# Side-chain replacements in a nanobody against a DinB-like protein

The target is a DinB-like domain-containing protein from Paenibacillus.

Target sequence: MAVPESFEELAAGLRPYGAYIGSIEDTAAGCWHDPIAPGKWTIHEIVSHIWLWDTYSLEHMIPAMSEGAVLTFDNQASVNRNAEFFARRIRRTEMIDHARQTREELIERCAPVYASGVRFFVGPRRVEHDIGSYVRTFIAEHDRHHMQQIEAFLDSLAKSKTT

Starting nanobody, numbered sequentially along the chain: QVQLQESGGGLVQAGGSLRLSCAASGNIYSIVAMGWYRQAPGKEREFVASIFLLGSTNYADSVKGRFTISRDNAKNTVYLQMNSLKPEDTAVYYCAVEKINFGRPFSFDVYWGQGTQVTVSS

Backbone model:
Amino acid sequence: MAVPESFEELAAGLRPYGAYIGSIEDTAAGCWHDPIAPGKWTIHEIVSHIWLWDTYSLEHMIPAMSEGAVLTFDNQASVNRNAEFFARRIRRTEMIDHARQTREELIERCAPVYASGVRFFVGPRRVEHDIGSYVRTFIAEHDRHHMQQIEAFLDSLAKSKTT
Amino acid sequence: QVQLQESGGGLVQAGGSLRLSCAASGNIYSIVAMGWYRQAPGKEREFVASIFLLGSTNYADSVKGRFTISRDNAKNTVYLQMNSLKPEDTAVYYCAVEKINFGRPFSFDVYWGQGTQVTVSS
Repeated sequence: MAVPESFEELAAGLRPYGAYIGSIEDTAAGCWHDPIAPGKWTIHEIVSHIWLWDTYSLEHMIPAMSEGAVLTFDNQASVNRNAEFFARRIRRTEMIDHARQTREELIERCAPVYASGVRFFVGPRRVEHDIGSYVRTFIAEHDRHHMQQIEAFLDSLAKSKTT
Repeated sequence: QVQLQESGGGLVQAGGSLRLSCAASGNIYSIVAMGWYRQAPGKEREFVASIFLLGSTNYADSVKGRFTISRDNAKNTVYLQMNSLKPEDTAVYYCAVEKINFGRPFSFDVYWGQGTQVTVSS
């Protein structure tokens, strides 16, 4: 039997994102509302997007995690559009603070599911998960993708300034 | 589903104060604003005050300087401190929350409490 992931390991997978957006709060302030590429989101919209999906997990996924449950990510296009809409209503510093607070709440709400050991299914293919594999697959990997997008954008701006 | 529980209404003399509370429970994480409306007998429901997510506030002109809205995020509770009350403040006060509608783009829904009576005697 493989050694189970500890809750500390689960939480450690979720914390880099909050630390990251805090770390760029000042250095990215001047470009925070610039599209990362033509026709793409800004850093602000990306942070709103991750926040709204964290909120979706808190409200719709985590509470539904019981033994044998089948969960789906419904209304993905609408959720993404609402993230853009919400980004227009919130300032940079408020967005960062709220995104970080919501991520810590998400980590806190994972604890009872972790302790319960329940297994459930996600998506139309009904892939089996526990809370640890859910977090890694749908949150941590998603975070990494967006952090890489932001870093590439910031790196491109830094190179432009040194030429 | 979100549930809203108002409290703190009652009878008070003009010039007095009351503090209303509204606790939200259930599906609370997608709440983006909380606020208060009121409806006097024979009148339409009117906006009183709102507080956006992390503290931006808005007030009807008729209550500015007398009423203060605040929010305790840990308790998911909004408060309305009503000072210098006048007989024209007499109304049923309704808690309202604005929630993200995950099923429709560019859409927030408003949910209402049951109301609490505030009566200001002259």

All structures here are predicted, and every verdict on binding is computed from their interfaces rather than measured.

1. Does I100P make the starting nanobody, the first template, less effective at binding the target? No, it is predicted to be about equally effective, and the template is unchanged. In CDR3, I100 rests against target W51, L52 and N82, whereas proline only grazes L52 and N82. New contacts elsewhere, including binder V32 against target W51 and a hydrogen bond from binder S56 to target E94, may offset the loss.

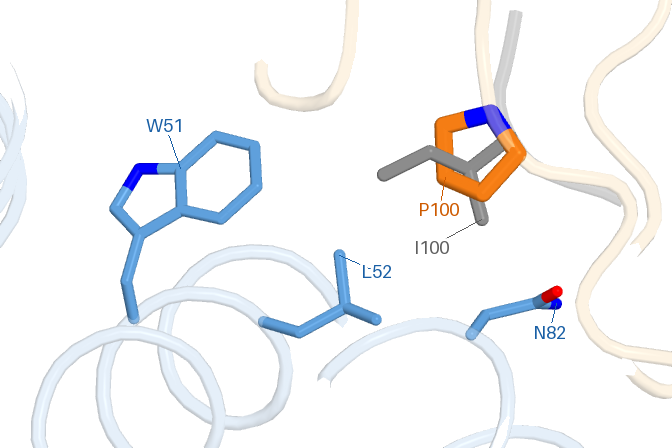
I100P is shown with the old side chain in gray, the new one in orange, and target W51, L52 and N82 in blue. The close-ups each come from a single predicted structure, whose polar contacts are dashed; a bond that most other predictions lack is treated as absent in the text.

2. Is it correct to say that the mutant with Y29E and F52L outperforms the template? No, it is predicted to bind far worse. Y29 in CDR1 lies against target L58 and hydrogen-bonds to E59, E105 and R109, while F52 in CDR2 meets target F86, R89 and I90. The mutant cannot be placed reliably. A glutamate near the acidic E59 and E105 could be repelled, but either replacement may be responsible.

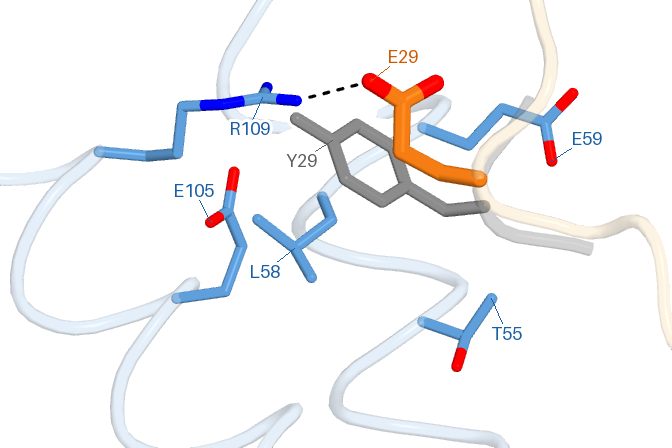
Y29E is shown with target L58, E59, E105 and R109.

3. What happens to binding when the nanobody carries K99M? Predicted binding deteriorates sharply. K99 in CDR3 forms a salt bridge with target E59, and the mutant has no dependable bound arrangement. Methionine keeps much of lysine's length but has no charge, which suggests that the positive charge is what matters here.

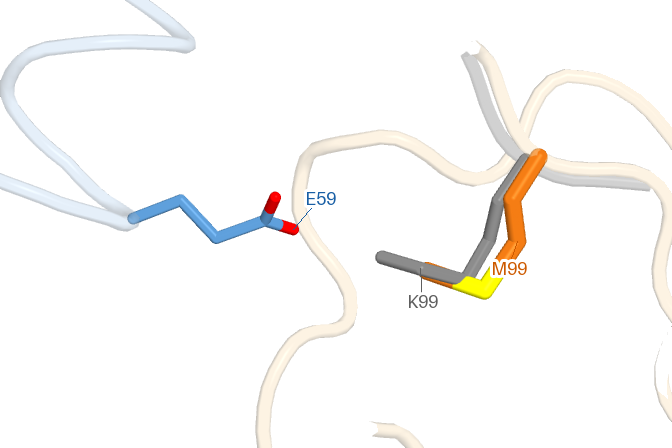
K99M is laid onto the template's pose beside target E59.

4. What would you expect if F106G were applied to the template? Expect stronger binding in the model, so this mutant becomes the template. F106 in CDR3 leans on target R81 and F85. Glycine gives up that packing but keeps the backbone hydrogen bond to target N82. Binder I100, F102 and R104 also lose contacts, so the contacts do not explain the gain. Glycine may let the loop settle with less strain.

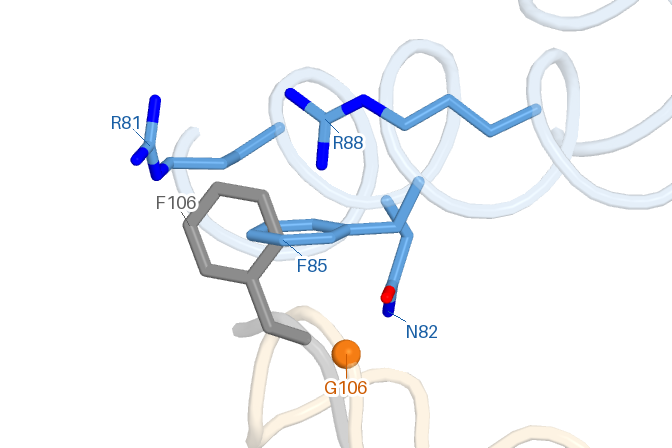
F106G is shown with target R81, N82 and F85.

5. Do S107V and F108L together make the binder less effective? No, it is predicted to be more effective, and both replacements join the template. In CDR3, S107 only brushes target N82, and valine makes no lasting contact. Position 108 moves from target R89 to F86. Binder I100 also gains F86 and binder V32 gains target W51, although the salt bridge from binder E98 to R89 is among the losses. A better fit around these aromatic target residues is plausible, but neither replacement can be credited alone.

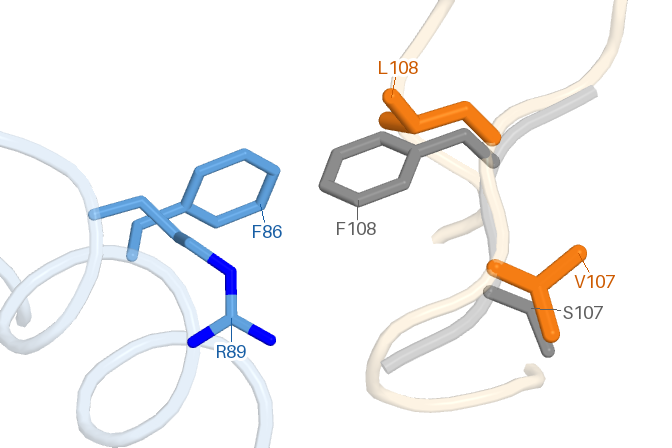
S107V and F108L are shown with target F86 and R89.

6. Is it correct to say that the S56G mutant outperforms the template? No, predicted performance is on par, and the template keeps serine. This CDR2 position has only glancing contact with target E94 before and after, so its hydroxyl appears to contribute little.

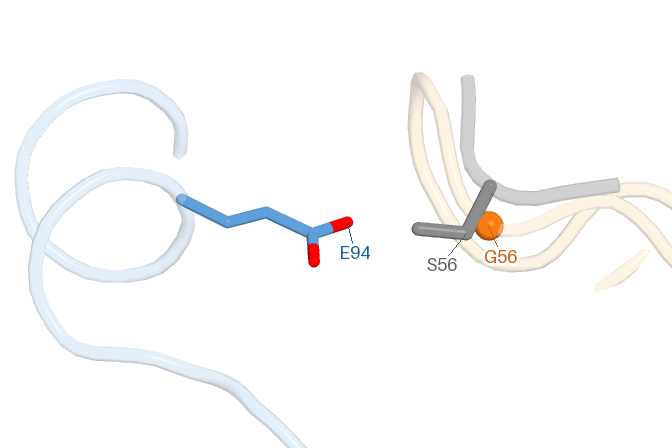
S56G is shown beside target E94.

7. What happens to binding when the nanobody carries I100V? It is predicted to weaken. I100 now bridges target W51 and F86. Valine, shorter by one carbon, keeps F86 but trades W51 for target L52. Reaching both rings may matter in this template. Losing W51 is not always costly, however: proline was tolerated in the starting design, where binder V32 newly took up that contact.

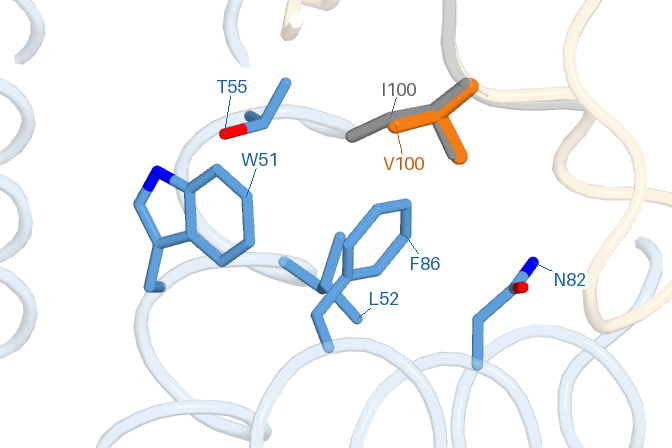
I100V is shown with target W51, L52 and F86.

8. What would you expect from S56P combined with I100L? Expect weaker binding, according to the prediction. Proline at 56 stays at the fringe of target E94. Leucine at 100 keeps target W51 but exchanges F86 for L52, while binder V32 leaves W51 and binder L108 leaves F86. Other binder residues pick up F86, apparently without making up the difference. Isoleucine's branching may suit this patch better, though an effect of the proline cannot be excluded.

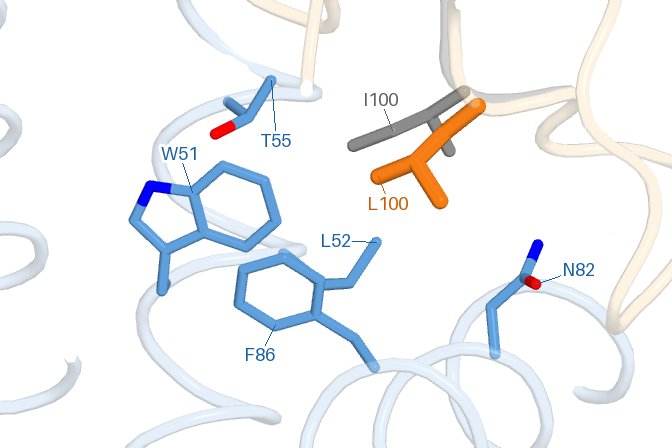
I100L is shown with target W51, L52 and F86.

9. Do Y29R and P105L render the binder less effective? Yes, far less effective in the prediction, with no trustworthy placement on the target. In the template, Y29 lies along target L58, E105 and R109, with a backbone hydrogen bond to E59, and P105 in CDR3 sits against target S78 and R81. Arginine would bring a positive charge near R109, and leucine removes proline's restraint on the loop. This mutant alone cannot separate the effects.

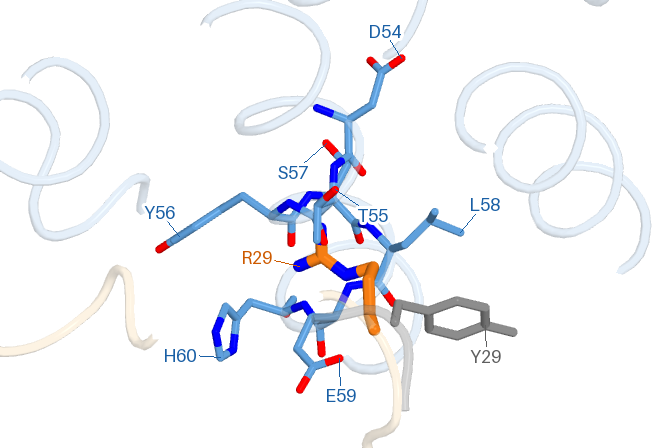
Y29R is laid onto the template's pose near target T55, L58 and E59.

10. Is it correct to say that the mutant with I28A and S30N outperforms the template? No, its computed binding falls far short. In CDR1, position 28 only skims target E59 with either side chain. S30 hydrogen-bonds to E59 through both backbone and hydroxyl, whereas asparagine merely rests against it. Losing those bonds is the likelier cause, despite a new one from binder N27 to the E59 backbone, but I28A may contribute.

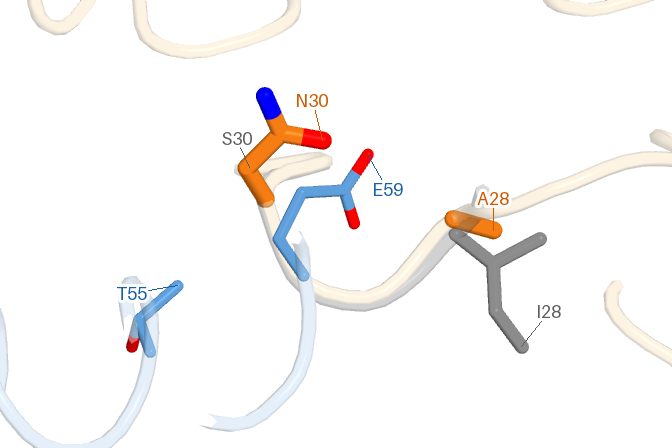
I28A and S30N are shown with target T55 and E59.

11. What happens to binding when the nanobody carries P105L alone? Modelled binding deteriorates. Proline contacts target S78 and R81, while leucine shifts to R81 and N82. Binder N101 loses its backbone hydrogen bond to N82 and binder R104 gains one, suggesting that proline holds the loop in a more favorable alignment. The drop is smaller than in mutant 9, implying that Y29R added harm there.

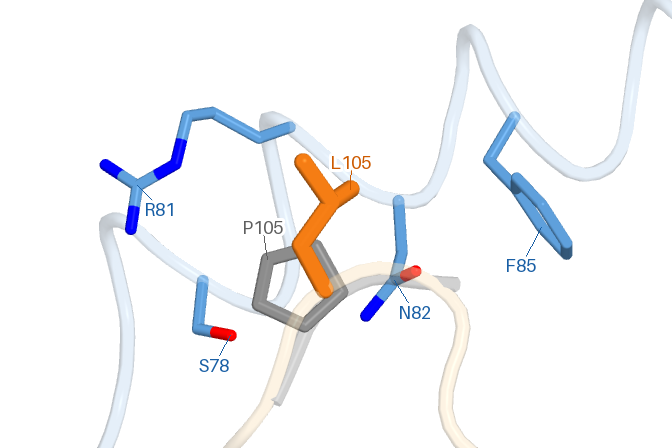
P105L is shown with target S78, R81 and N82.

12. What would you expect if S30Y were applied to the template? Expect much weaker binding, as the prediction finds no convincing complex. The small serine hydrogen-bonds to target E59 at close range. Tyrosine also has a hydroxyl, but carries it at the far end of a bulky ring. Together with the asparagine in mutant 10, this suggests that larger side chains cannot reproduce serine's geometry.

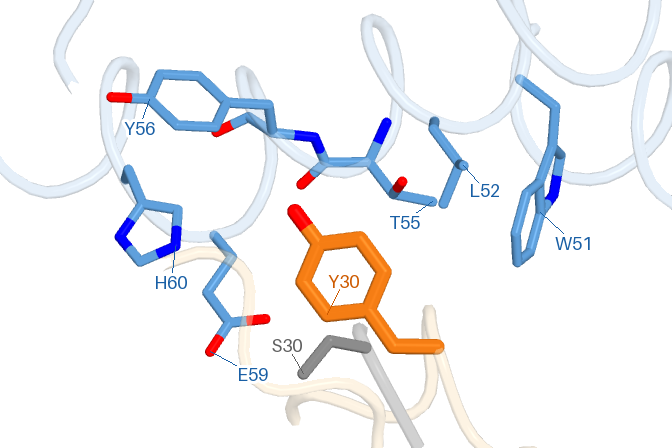
S30Y is shown with target T55, Y56, E59 and H60.

13. Does Y29I render the binder less effective? Yes, it is predicted to be less effective. Isoleucine still touches target L58 and E59, but loses tyrosine's contacts with E105 and R109 and the backbone hydrogen bond to E59. Hydrophobicity alone seems insufficient, and the long, flat ring probably spans these target helices better.

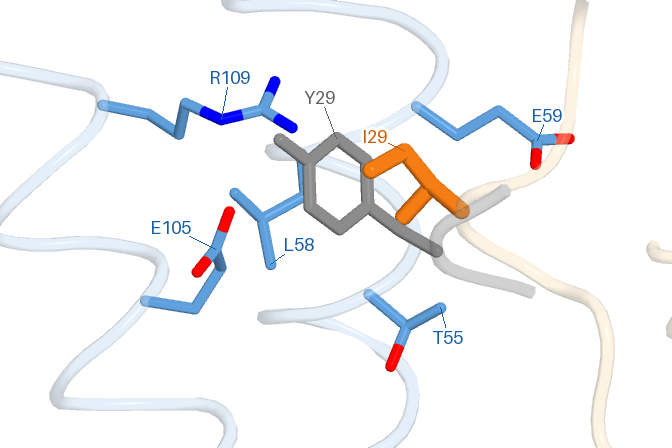
Y29I is shown with target L58, E59, E105 and R109.

14. Is it correct to say that the L53D mutant outperforms the template? No, it is predicted to underperform by a wide margin. L53 in CDR2 nestles against target I90 and H98. Aspartate hydrogen-bonds to H98 but gives up I90, and binder V32 and N27 lose their contacts with target W51 and E59, respectively. The new bond probably cannot repay the cost of putting a charge into a largely nonpolar contact.

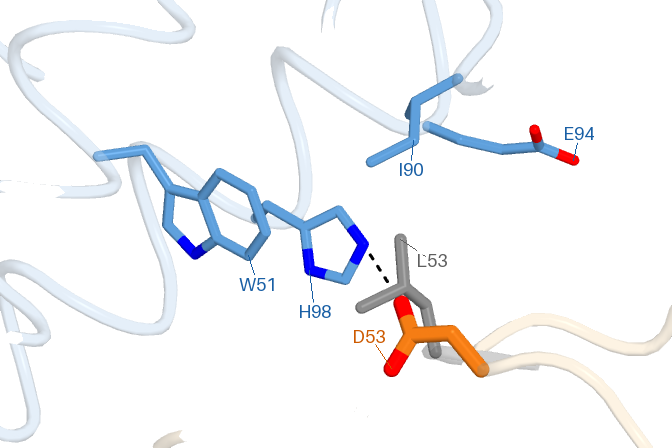
L53D is shown with target W51, I90, E94 and H98.

15. What happens to binding when the nanobody carries N27Q and G106D? Predicted binding stays about level, and neither replacement is kept. Glutamine preserves the CDR1 contact with target E59. Aspartate at 106 keeps the backbone hydrogen bond to target N82, adds a salt bridge to R81 and touches F85. These additions bring the pair no net gain, perhaps because an exposed salt bridge competes with water and glycine's flexibility is lost.

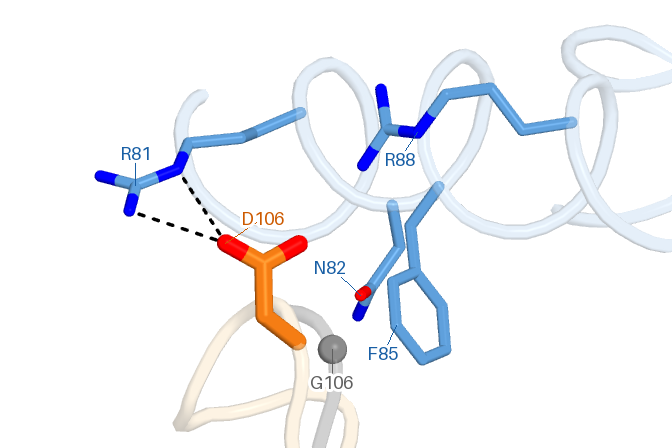
G106D is shown with target R81, N82 and F85.

16. What would you expect from F102Y together with L108E? Expect weaker binding in the model. F102 in CDR3 sits among target T55, Y56, H60 and V79. Tyrosine trades T55 for L52 and hydrogen-bonds to target E59. Glutamate at 108 leaves target F86 for a salt bridge with R89, while binder I100 loses F86 and binder V32 loses target W51. The polar gains seem not to cover the disturbed packing, though the replacements are not tested separately.

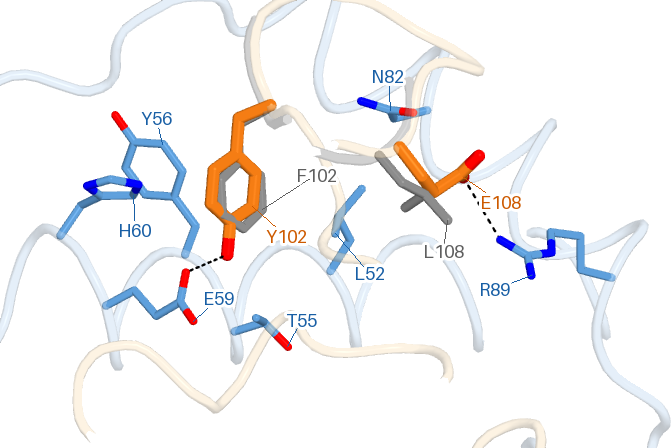
F102Y and L108E are shown with target Y56, E59, H60 and R89.

The best design overall is mutant 5, which carries F106G, S107V and F108L. It is predicted to bind far better than the starting nanobody, with moderate confidence in its modelled interface.

Final sequence: QVQLQESGGGLVQAGGSLRLSCAASGNIYSIVAMGWYRQAPGKEREFVASIFLLGSTNYADSVKGRFTISRDNAKNTVYLQMNSLKPEDTAVYYCAVEKINFGRPGVLDVYWGQGTQVTVSS

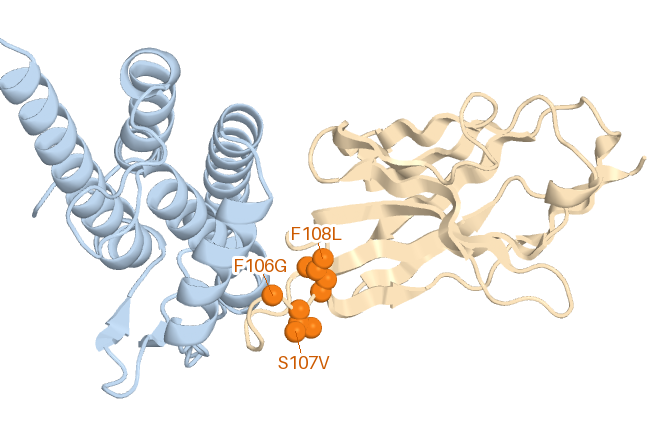
The final complex is shown with the target in pale blue, the binder in pale orange, and the side chains that differ from the start as orange spheres.

The predictions favor a binder that surrounds target E59 with suitable polar partners: a positive lysine at 99 and a small, hydrogen-bonding serine at 30. Beside them, tyrosine at 29 reaches across target L58, E105 and R109. They also favor nonpolar side chains on the hydrophobic patch, with binder V32, I100 and L108 around target W51 and F86, and binder L53 against target I90 and H98.

In CDR3, the favored design keeps F102 against target Y56 and its neighbors, and has proline at 105 followed by glycine at 106 in a loop whose backbone bonds to target S78 and N82. Binder positions 27 and 56 appear to tolerate modest changes. The predictions argue against neutralizing 99, enlarging 30, removing the ring at 29 or 105, reshaping I100 in the final loop, or exchanging nonpolar packing for a charge at 53 and possibly 108, even when a new hydrogen bond or salt bridge results.